# Nanobody design against prefoldin subunit alpha

Target, prefoldin subunit alpha from Pyrodictiaceae: MPDAVSFYRELEELSQRHAKLVKRLEMYTRRLKVDPSDEELQERVLLYLRKLRVIRNKLIRRLEEGIDFSDQSSASIAAKEGIEILSEYMVLGGLYLEKEALQDVLKLAESKRGARLLETAIEDIKRDIEEVNRLEELLQQLHG

Starting nanobody, numbered sequentially rather than by an antibody scheme: EVQLVESGGGLVQAGGSLRLSCVASGITIEDDYLAWYRQPPGNERDWVATISDDRTKYADSVKGRFTVSRDNAKNTLYLQMNSLEPEDTATYYCWDKDEDIWGQGTLVTVSS

Predicted structure:
């Protein structure tokens, strides 16, 4: 069970990396909308779906493991406040944007416009959306 | 099928240089959190260097002597090691923190 300071540092790192990956997914998805049959762009989209899945799974595992908030040092109290603020930013920003991007990818996969590689991943994309919802739920539980 | 393979280790005299490579296959390391660790004989693995989002960090013992970099086109992580000292003798490992995958290591021996 990680303490509050170590978790805050990990959450800060992962949230920054998550935001960058969402921007990558948004860019490739936007380009793929122009020609959904482009296999190279489909592979790039699938790549960034996997990278986001890795980040989400790390956060979900850490949150399900639990965080030790028992330390009453000033550093631990500040870390707890930082976790609450950063969790809210992630829910309202990065995870919201990821969910919108995933819904766009799912639309392309279901569009019948030749996105053959994405078509094979429809169930994985649906599961990714469910995991974003789960992570939002876990982060909101940190507020008590 | 997913693996990281280090190379470039060997025997070098103190004051010399080596460049280690870590080639990834089965995964794409672009935008991943990557690190070099080393394990001196009979000791635990020690952190050496990290690269994430084009930012680099170094252990104090190697700052100014070692440089970590990556080449996304070759799917390869590098460690340039200059001004080597006998205390740098170790097996060097690359780690993809996101995938939680380690390479098998490459031995660097620095003679006095």

All structures and binding changes described here are computer predictions, with no laboratory measurement behind them.

## Trial 1

Q: What does the binder replacement E99L, in CDR3, do to the starting design?

A: The modelled interface improves, and this variant becomes the parent, the best design so far. E99 forms a salt bridge with target R50, whereas leucine lies against target L47, R50 and K51. Arginine and lysine have long hydrocarbon stems, so this charged patch can plausibly favor a nonpolar partner. The gain comes even though binder T28 and E30 lose their backbone hydrogen bonds to K51.

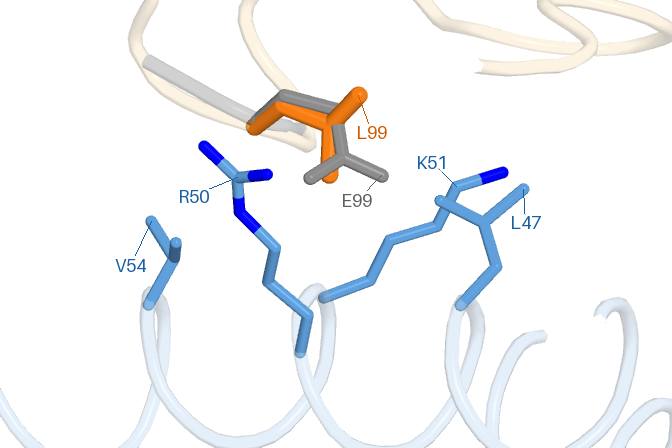
E99L near target L47, R50, K51 and V54, with the old binder overlaid on the new pose (old side chain gray, new orange, target blue). Here and below, any dashes link polar atoms that lie close in one sampled model; a bond that most other predictions lack is treated as absent in the text.

## Trial 2

Q: How does D100E, next door in CDR3, fare?

A: It scores above the parent and is carried forward alongside E99L. D100 only grazes target V54, but glutamate rests against it and forms a salt bridge with target K58. The extra methylene probably supplies both reach and nonpolar surface while preserving the charge.

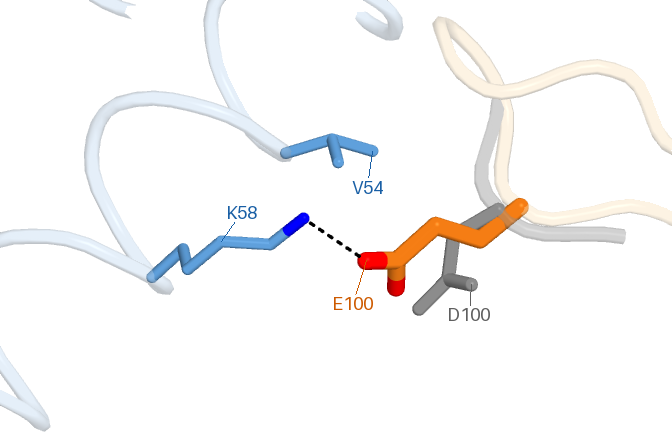
D100E with target V54 and K58.

## Trial 3

Q: What happens with Y33T in the binder's CDR1?

A: The modelled interface deteriorates. Y33 hydrogen-bonds to target E13 and leans against both E13 and R17, while threonine makes no lasting contact. Binder K97 also comes close to the like-charged R17. The loss of packing and this possible repulsion may both contribute.

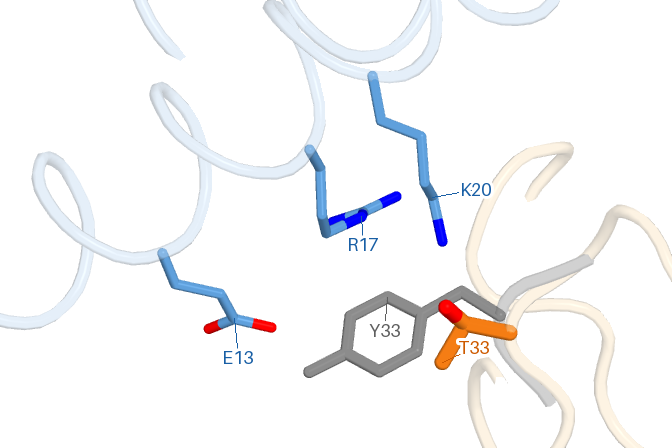
Y33T with target E13, R17 and K20.

## Trial 4

Q: What is the effect of L99Y in CDR3?

A: The replacement is predicted to be deleterious. Tyrosine gives up leucine's contacts with target L47, R50 and K51 and meets V54 instead. The pose shifts, and binder E100 loses its own packing against V54. The ring seems to fit poorly in the space leucine occupies.

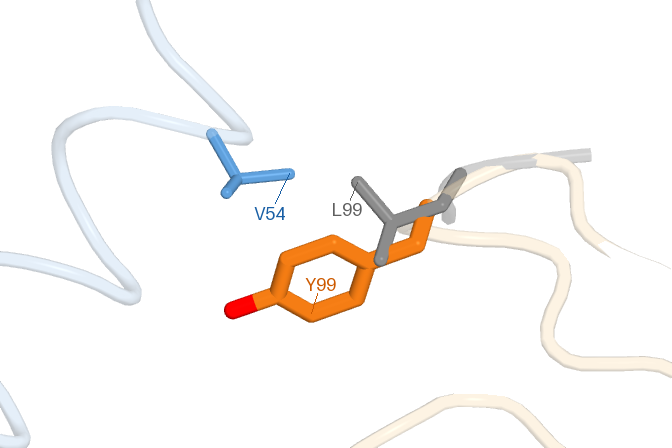
L99Y with target V54, the old binder overlaid on the new pose.

## Trial 5

Q: How does D32V, in CDR1, compare with the parent?

A: It scores below the parent. Valine cannot maintain D32's salt bridge with target K51 and merely brushes target R17. Binder D98 picks up a salt bridge to K51, but this apparently does not make up for the missing acid.

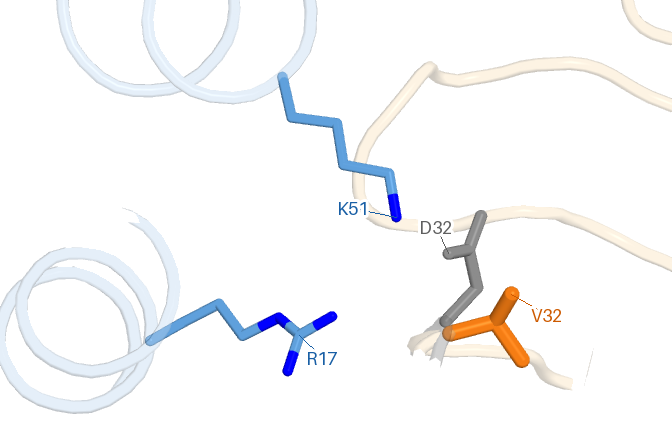
D32V with target R17 and K51.

## Trial 6

Q: What does D32Q do at the same position?

A: The modelled interface deteriorates sharply. Glutamine still reaches target K51, but with a neutral hydrogen bond in place of the salt bridge. Both replacements suggest that the negative charge matters here. The contacts do not explain why glutamine fares worse than valine.

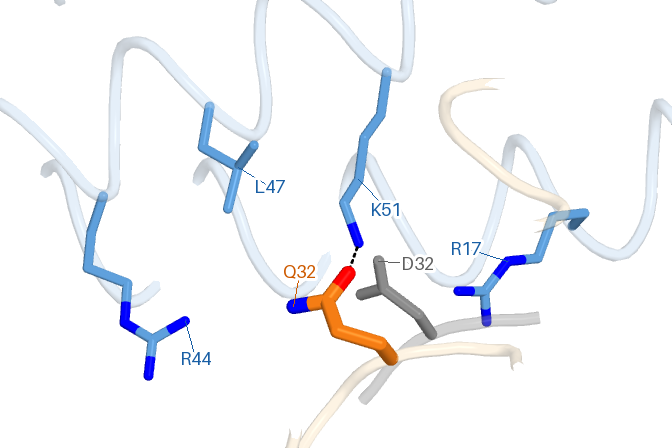
D32Q with target R17, R44, L47 and K51.

## Trial 7

Q: What follows from K97A in CDR3?

A: The variant scores far below the parent. K97 forms a salt bridge with target E13, an acid on an otherwise largely basic face. Alanine has only a backbone hydrogen bond to target R17. Losing the charge pair is the likely cost.

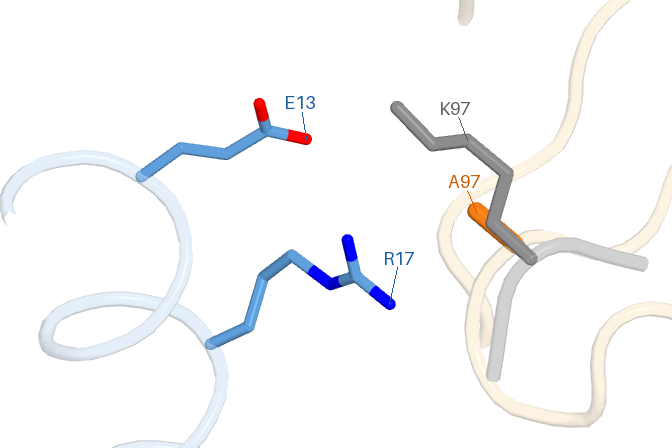
K97A with target E13 and R17.

## Trial 8

Q: How does the binder respond to S52W in CDR2?

A: Its modelled interface deteriorates. Serine makes a glancing contact with target R17, and tryptophan an equally marginal one with target Q16. The large ring finds no substantial packing, though the contacts give no clear cause for the decline.

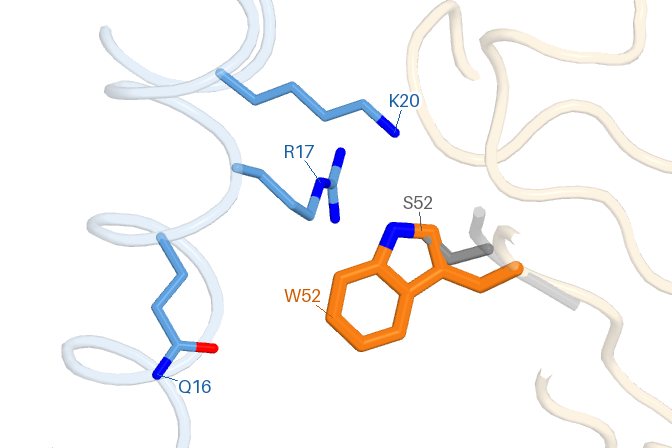
S52W with target Q16, R17 and K20.

## Trial 9

Q: What is the result of D98V in CDR3?

A: It is predicted to be strongly deleterious. D98 forms a salt bridge with target R17 and sits against target K51. With valine, the binder cannot be placed reliably, so no new contacts can be read. An acid between these basic residues may help anchor the loop.

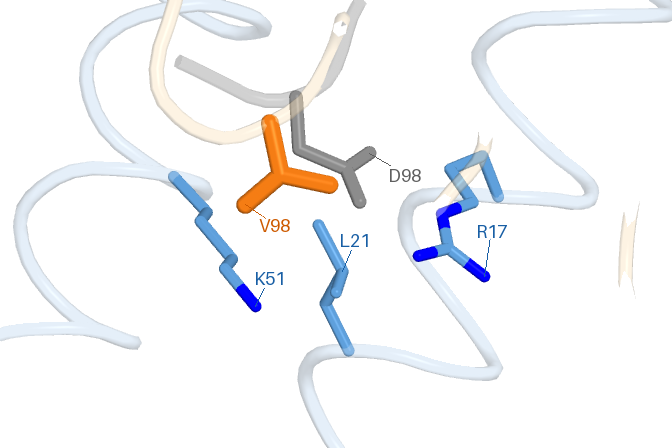
D98V overlaid on the parent's pose, with target R17, L21 and K51.

## Trial 10

Q: What does G26V change in CDR1?

A: The design scores below the parent. Valine turns glycine's faint contact with target L47 into real packing, which does not explain a decline. Glycine may allow a backbone shape that a branched side chain resists.

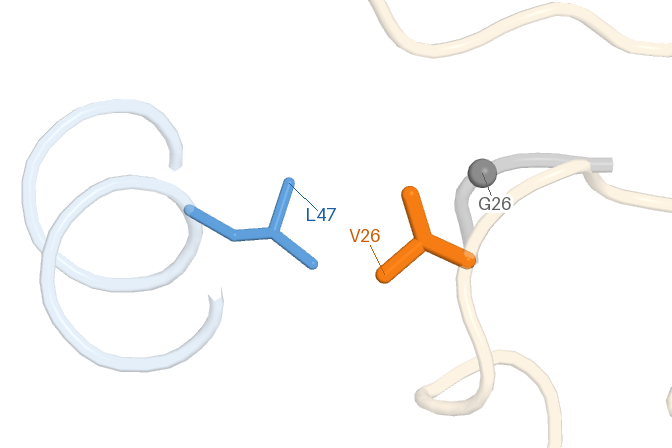
G26V with target L47.

## Trial 11

Q: How does D31N, also in CDR1, turn out?

A: The modelled interface deteriorates. Asparagine keeps the backbone hydrogen bond to target R17 and the packing against target R24. It loses D31's salt bridge to R44, its hydrogen bond to Y48 and its backbone bond to R24. Because the side chains are similar in size, the charge is probably what matters.

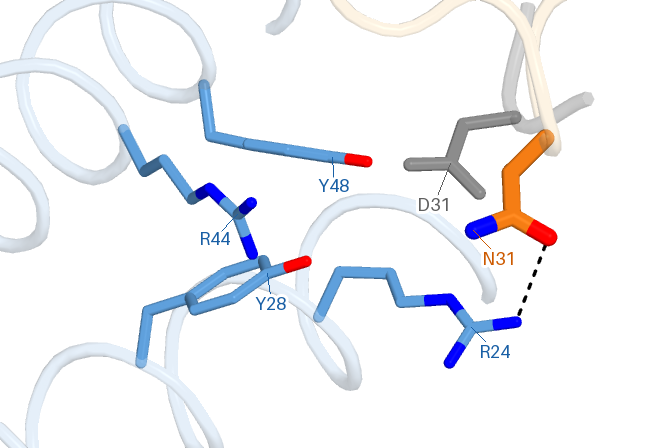
D31N with target R24, Y28, R44 and Y48.

## Trial 12

Q: What effect does Y33P have in CDR1?

A: It is predicted to be neutral, and the parent stays. Proline loses tyrosine's contacts with target E13 but still rests against target R17, which gains salt bridges from binder D31 and D32. Threonine loses the R17 contact as well and fares worse, suggesting that packing there matters more than the hydrogen bond to E13.

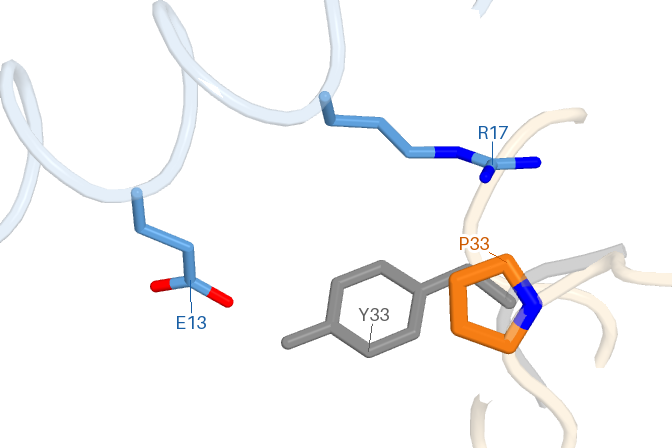
Y33P with target E13 and R17.

## Trial 13

Q: How does L99W fare in CDR3?

A: It scores far below the parent. Leucine nestles among target L47, R50 and K51, whereas the tryptophan variant has no trustworthy placement. The double ring may be too bulky for this patch.

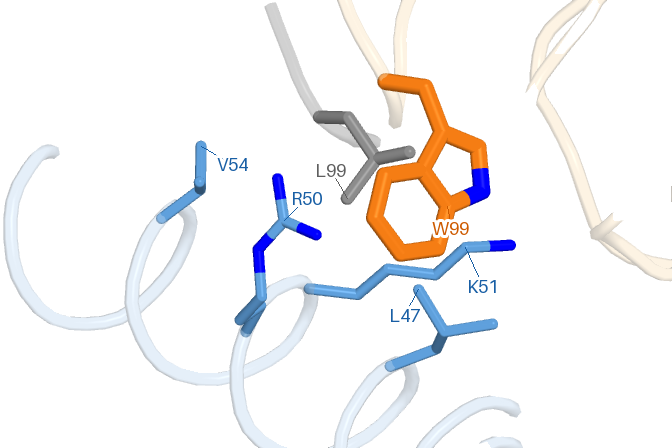
L99W with target L47, R50, K51 and V54.

## Trial 14

Q: What about L99F?

A: The modelled interface deteriorates greatly. Leucine's fit against target L47, R50 and K51 again gives way to an uncertain pose. Phenylalanine is also nonpolar, so shape seems to count as well as hydrophobicity. Why tyrosine does less harm is unclear.

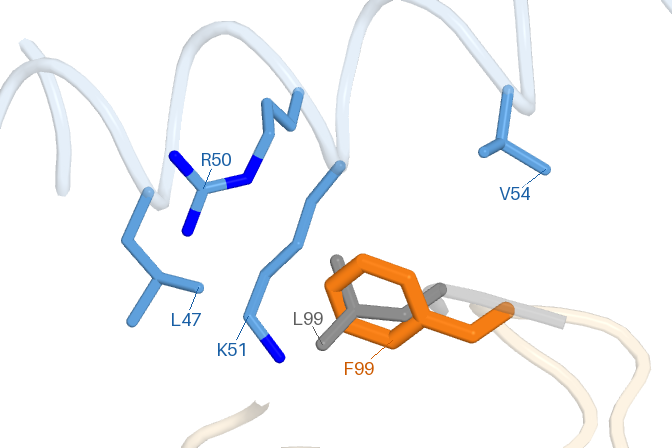
L99F with target L47, R50, K51 and V54.

## Trial 15

Q: What happens with L99D?

A: The replacement is predicted to be highly deleterious, leaving no dependable pose. An acid might seem suited to target R50 and K51, but aspartate is short and offers little nonpolar surface for their stems or for L47. That reading also fits leucine's advantage over the original glutamate.

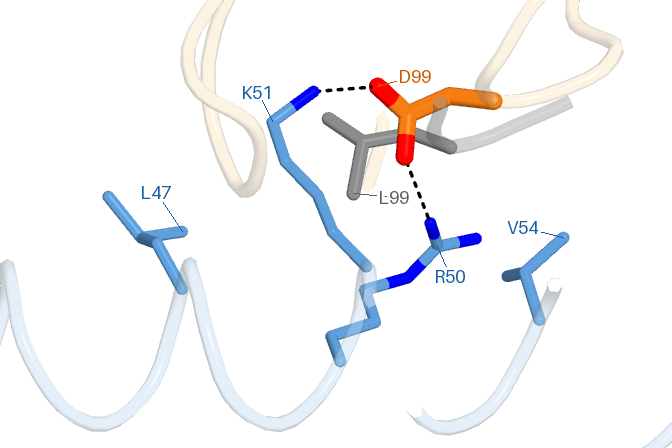
L99D with target L47, R50, K51 and V54.

## Trial 16

Q: How does G26F, in CDR1, compare with the parent?

A: It scores below the parent. Glycine's slight contact with target L47 disappears, and the ring finds no consistent partner. Binder D31 also loses hydrogen bonds to target R24 and Y48. As with valine, a side chain here may disturb the loop.

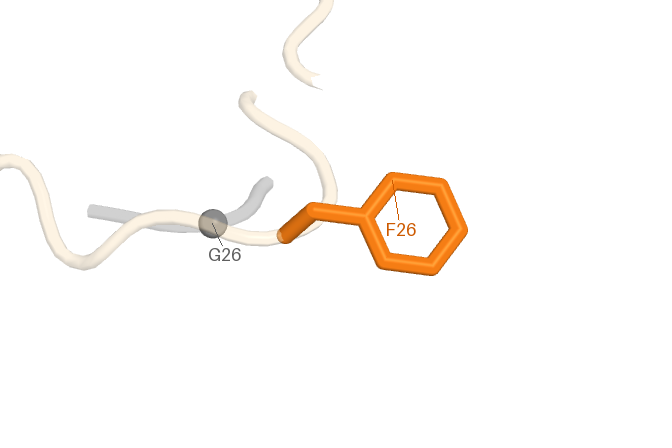
G26F, with no target residue near enough to be drawn.

## Trial 17

Q: What does D31E do in CDR1?

A: It is predicted to be beneficial and joins E99L and D100E in the parent. Glutamate trades D31's salt bridge with target R44 for one with target R24 and adds a hydrogen bond to target Y28. It gives up the backbone bond to R24, but keeps the packing there and the bonds to R17 and Y48.

Aspartate also bridges to R24 in several lower-scoring variants, so that pairing alone is no guarantee. The longer side chain probably helps by engaging R24 and both tyrosines together.

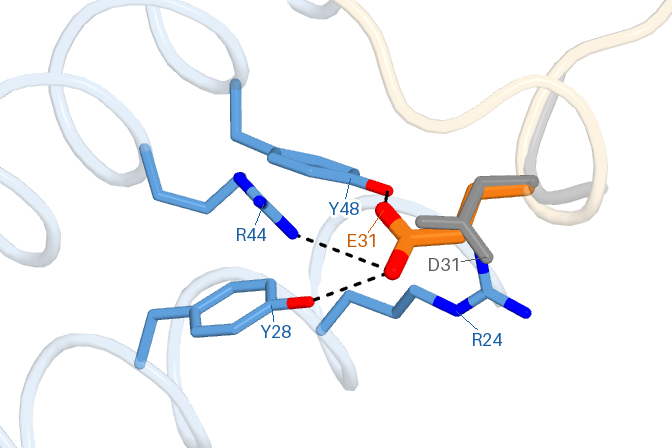
D31E with target R24, Y28, R44 and Y48.

## Trial 18

Q: What is the outcome of D98Y in CDR3?

A: The variant scores far below the parent and has no reliable placement. Tyrosine cannot reproduce D98's salt bridge with target R17, and it brings a large ring next to target K51. The much smaller valine has a similar effect, which points to the lost charge as the shared cause.

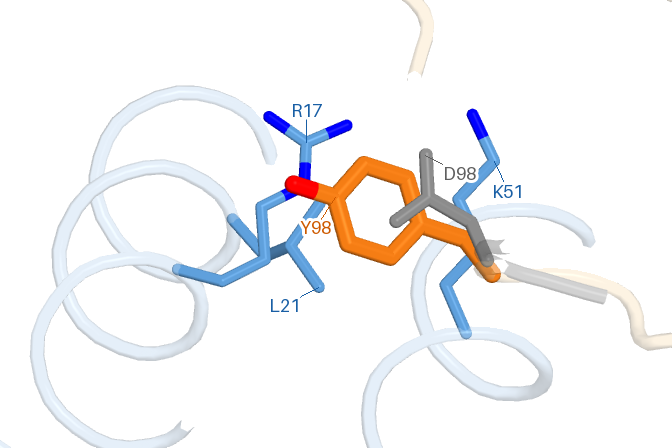
D98Y overlaid on the parent's pose, with target R17, L21 and K51.

## The final design

The best design carries D31E, E99L and D100E. It scores far above the starting nanobody, and its interface is predicted with confidence.

Final sequence: EVQLVESGGGLVQAGGSLRLSCVASGITIEEDYLAWYRQPPGNERDWVATISDDRTKYADSVKGRFTVSRDNAKNTLYLQMNSLEPEDTATYYCWDKDLEIWGQGTLVTVSS

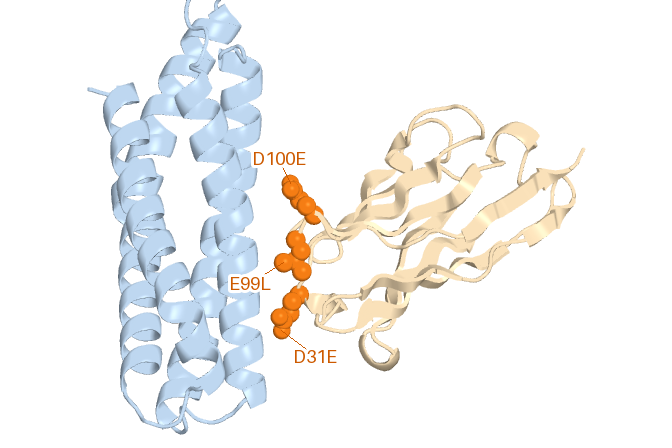
The whole final complex, with the target pale blue, the binder pale orange and the side chains that differ from the start as orange spheres.

## What this target wants from a binder

The predictions favor a mostly acidic binding surface, carried by CDR1 and CDR3, against this helical and largely basic site. Binder D32 pairs with target K51, and binder D98 with target R17. Glutamate does better than aspartate at binder position 31, where it reaches target R24, Y28 and Y48, and at position 100, where it reaches V54 and K58. Binder K97 supplies the opposite charge for target E13.

The favored nonpolar contacts are compact. Leucine at binder position 99 fits against target L47, R50 and K51, and either tyrosine or proline at position 33 rests against target R17. The final model also pairs binder I27 with target L47, T28 with R44 and D53 with K20, although no trial tests those binder positions.

The predictions argue against removing the charge at binder positions 31, 32, 97 or 98, and against aromatic or acidic residues at 99. They also disfavor threonine at 33, tryptophan at 52, and valine or phenylalanine in place of G26.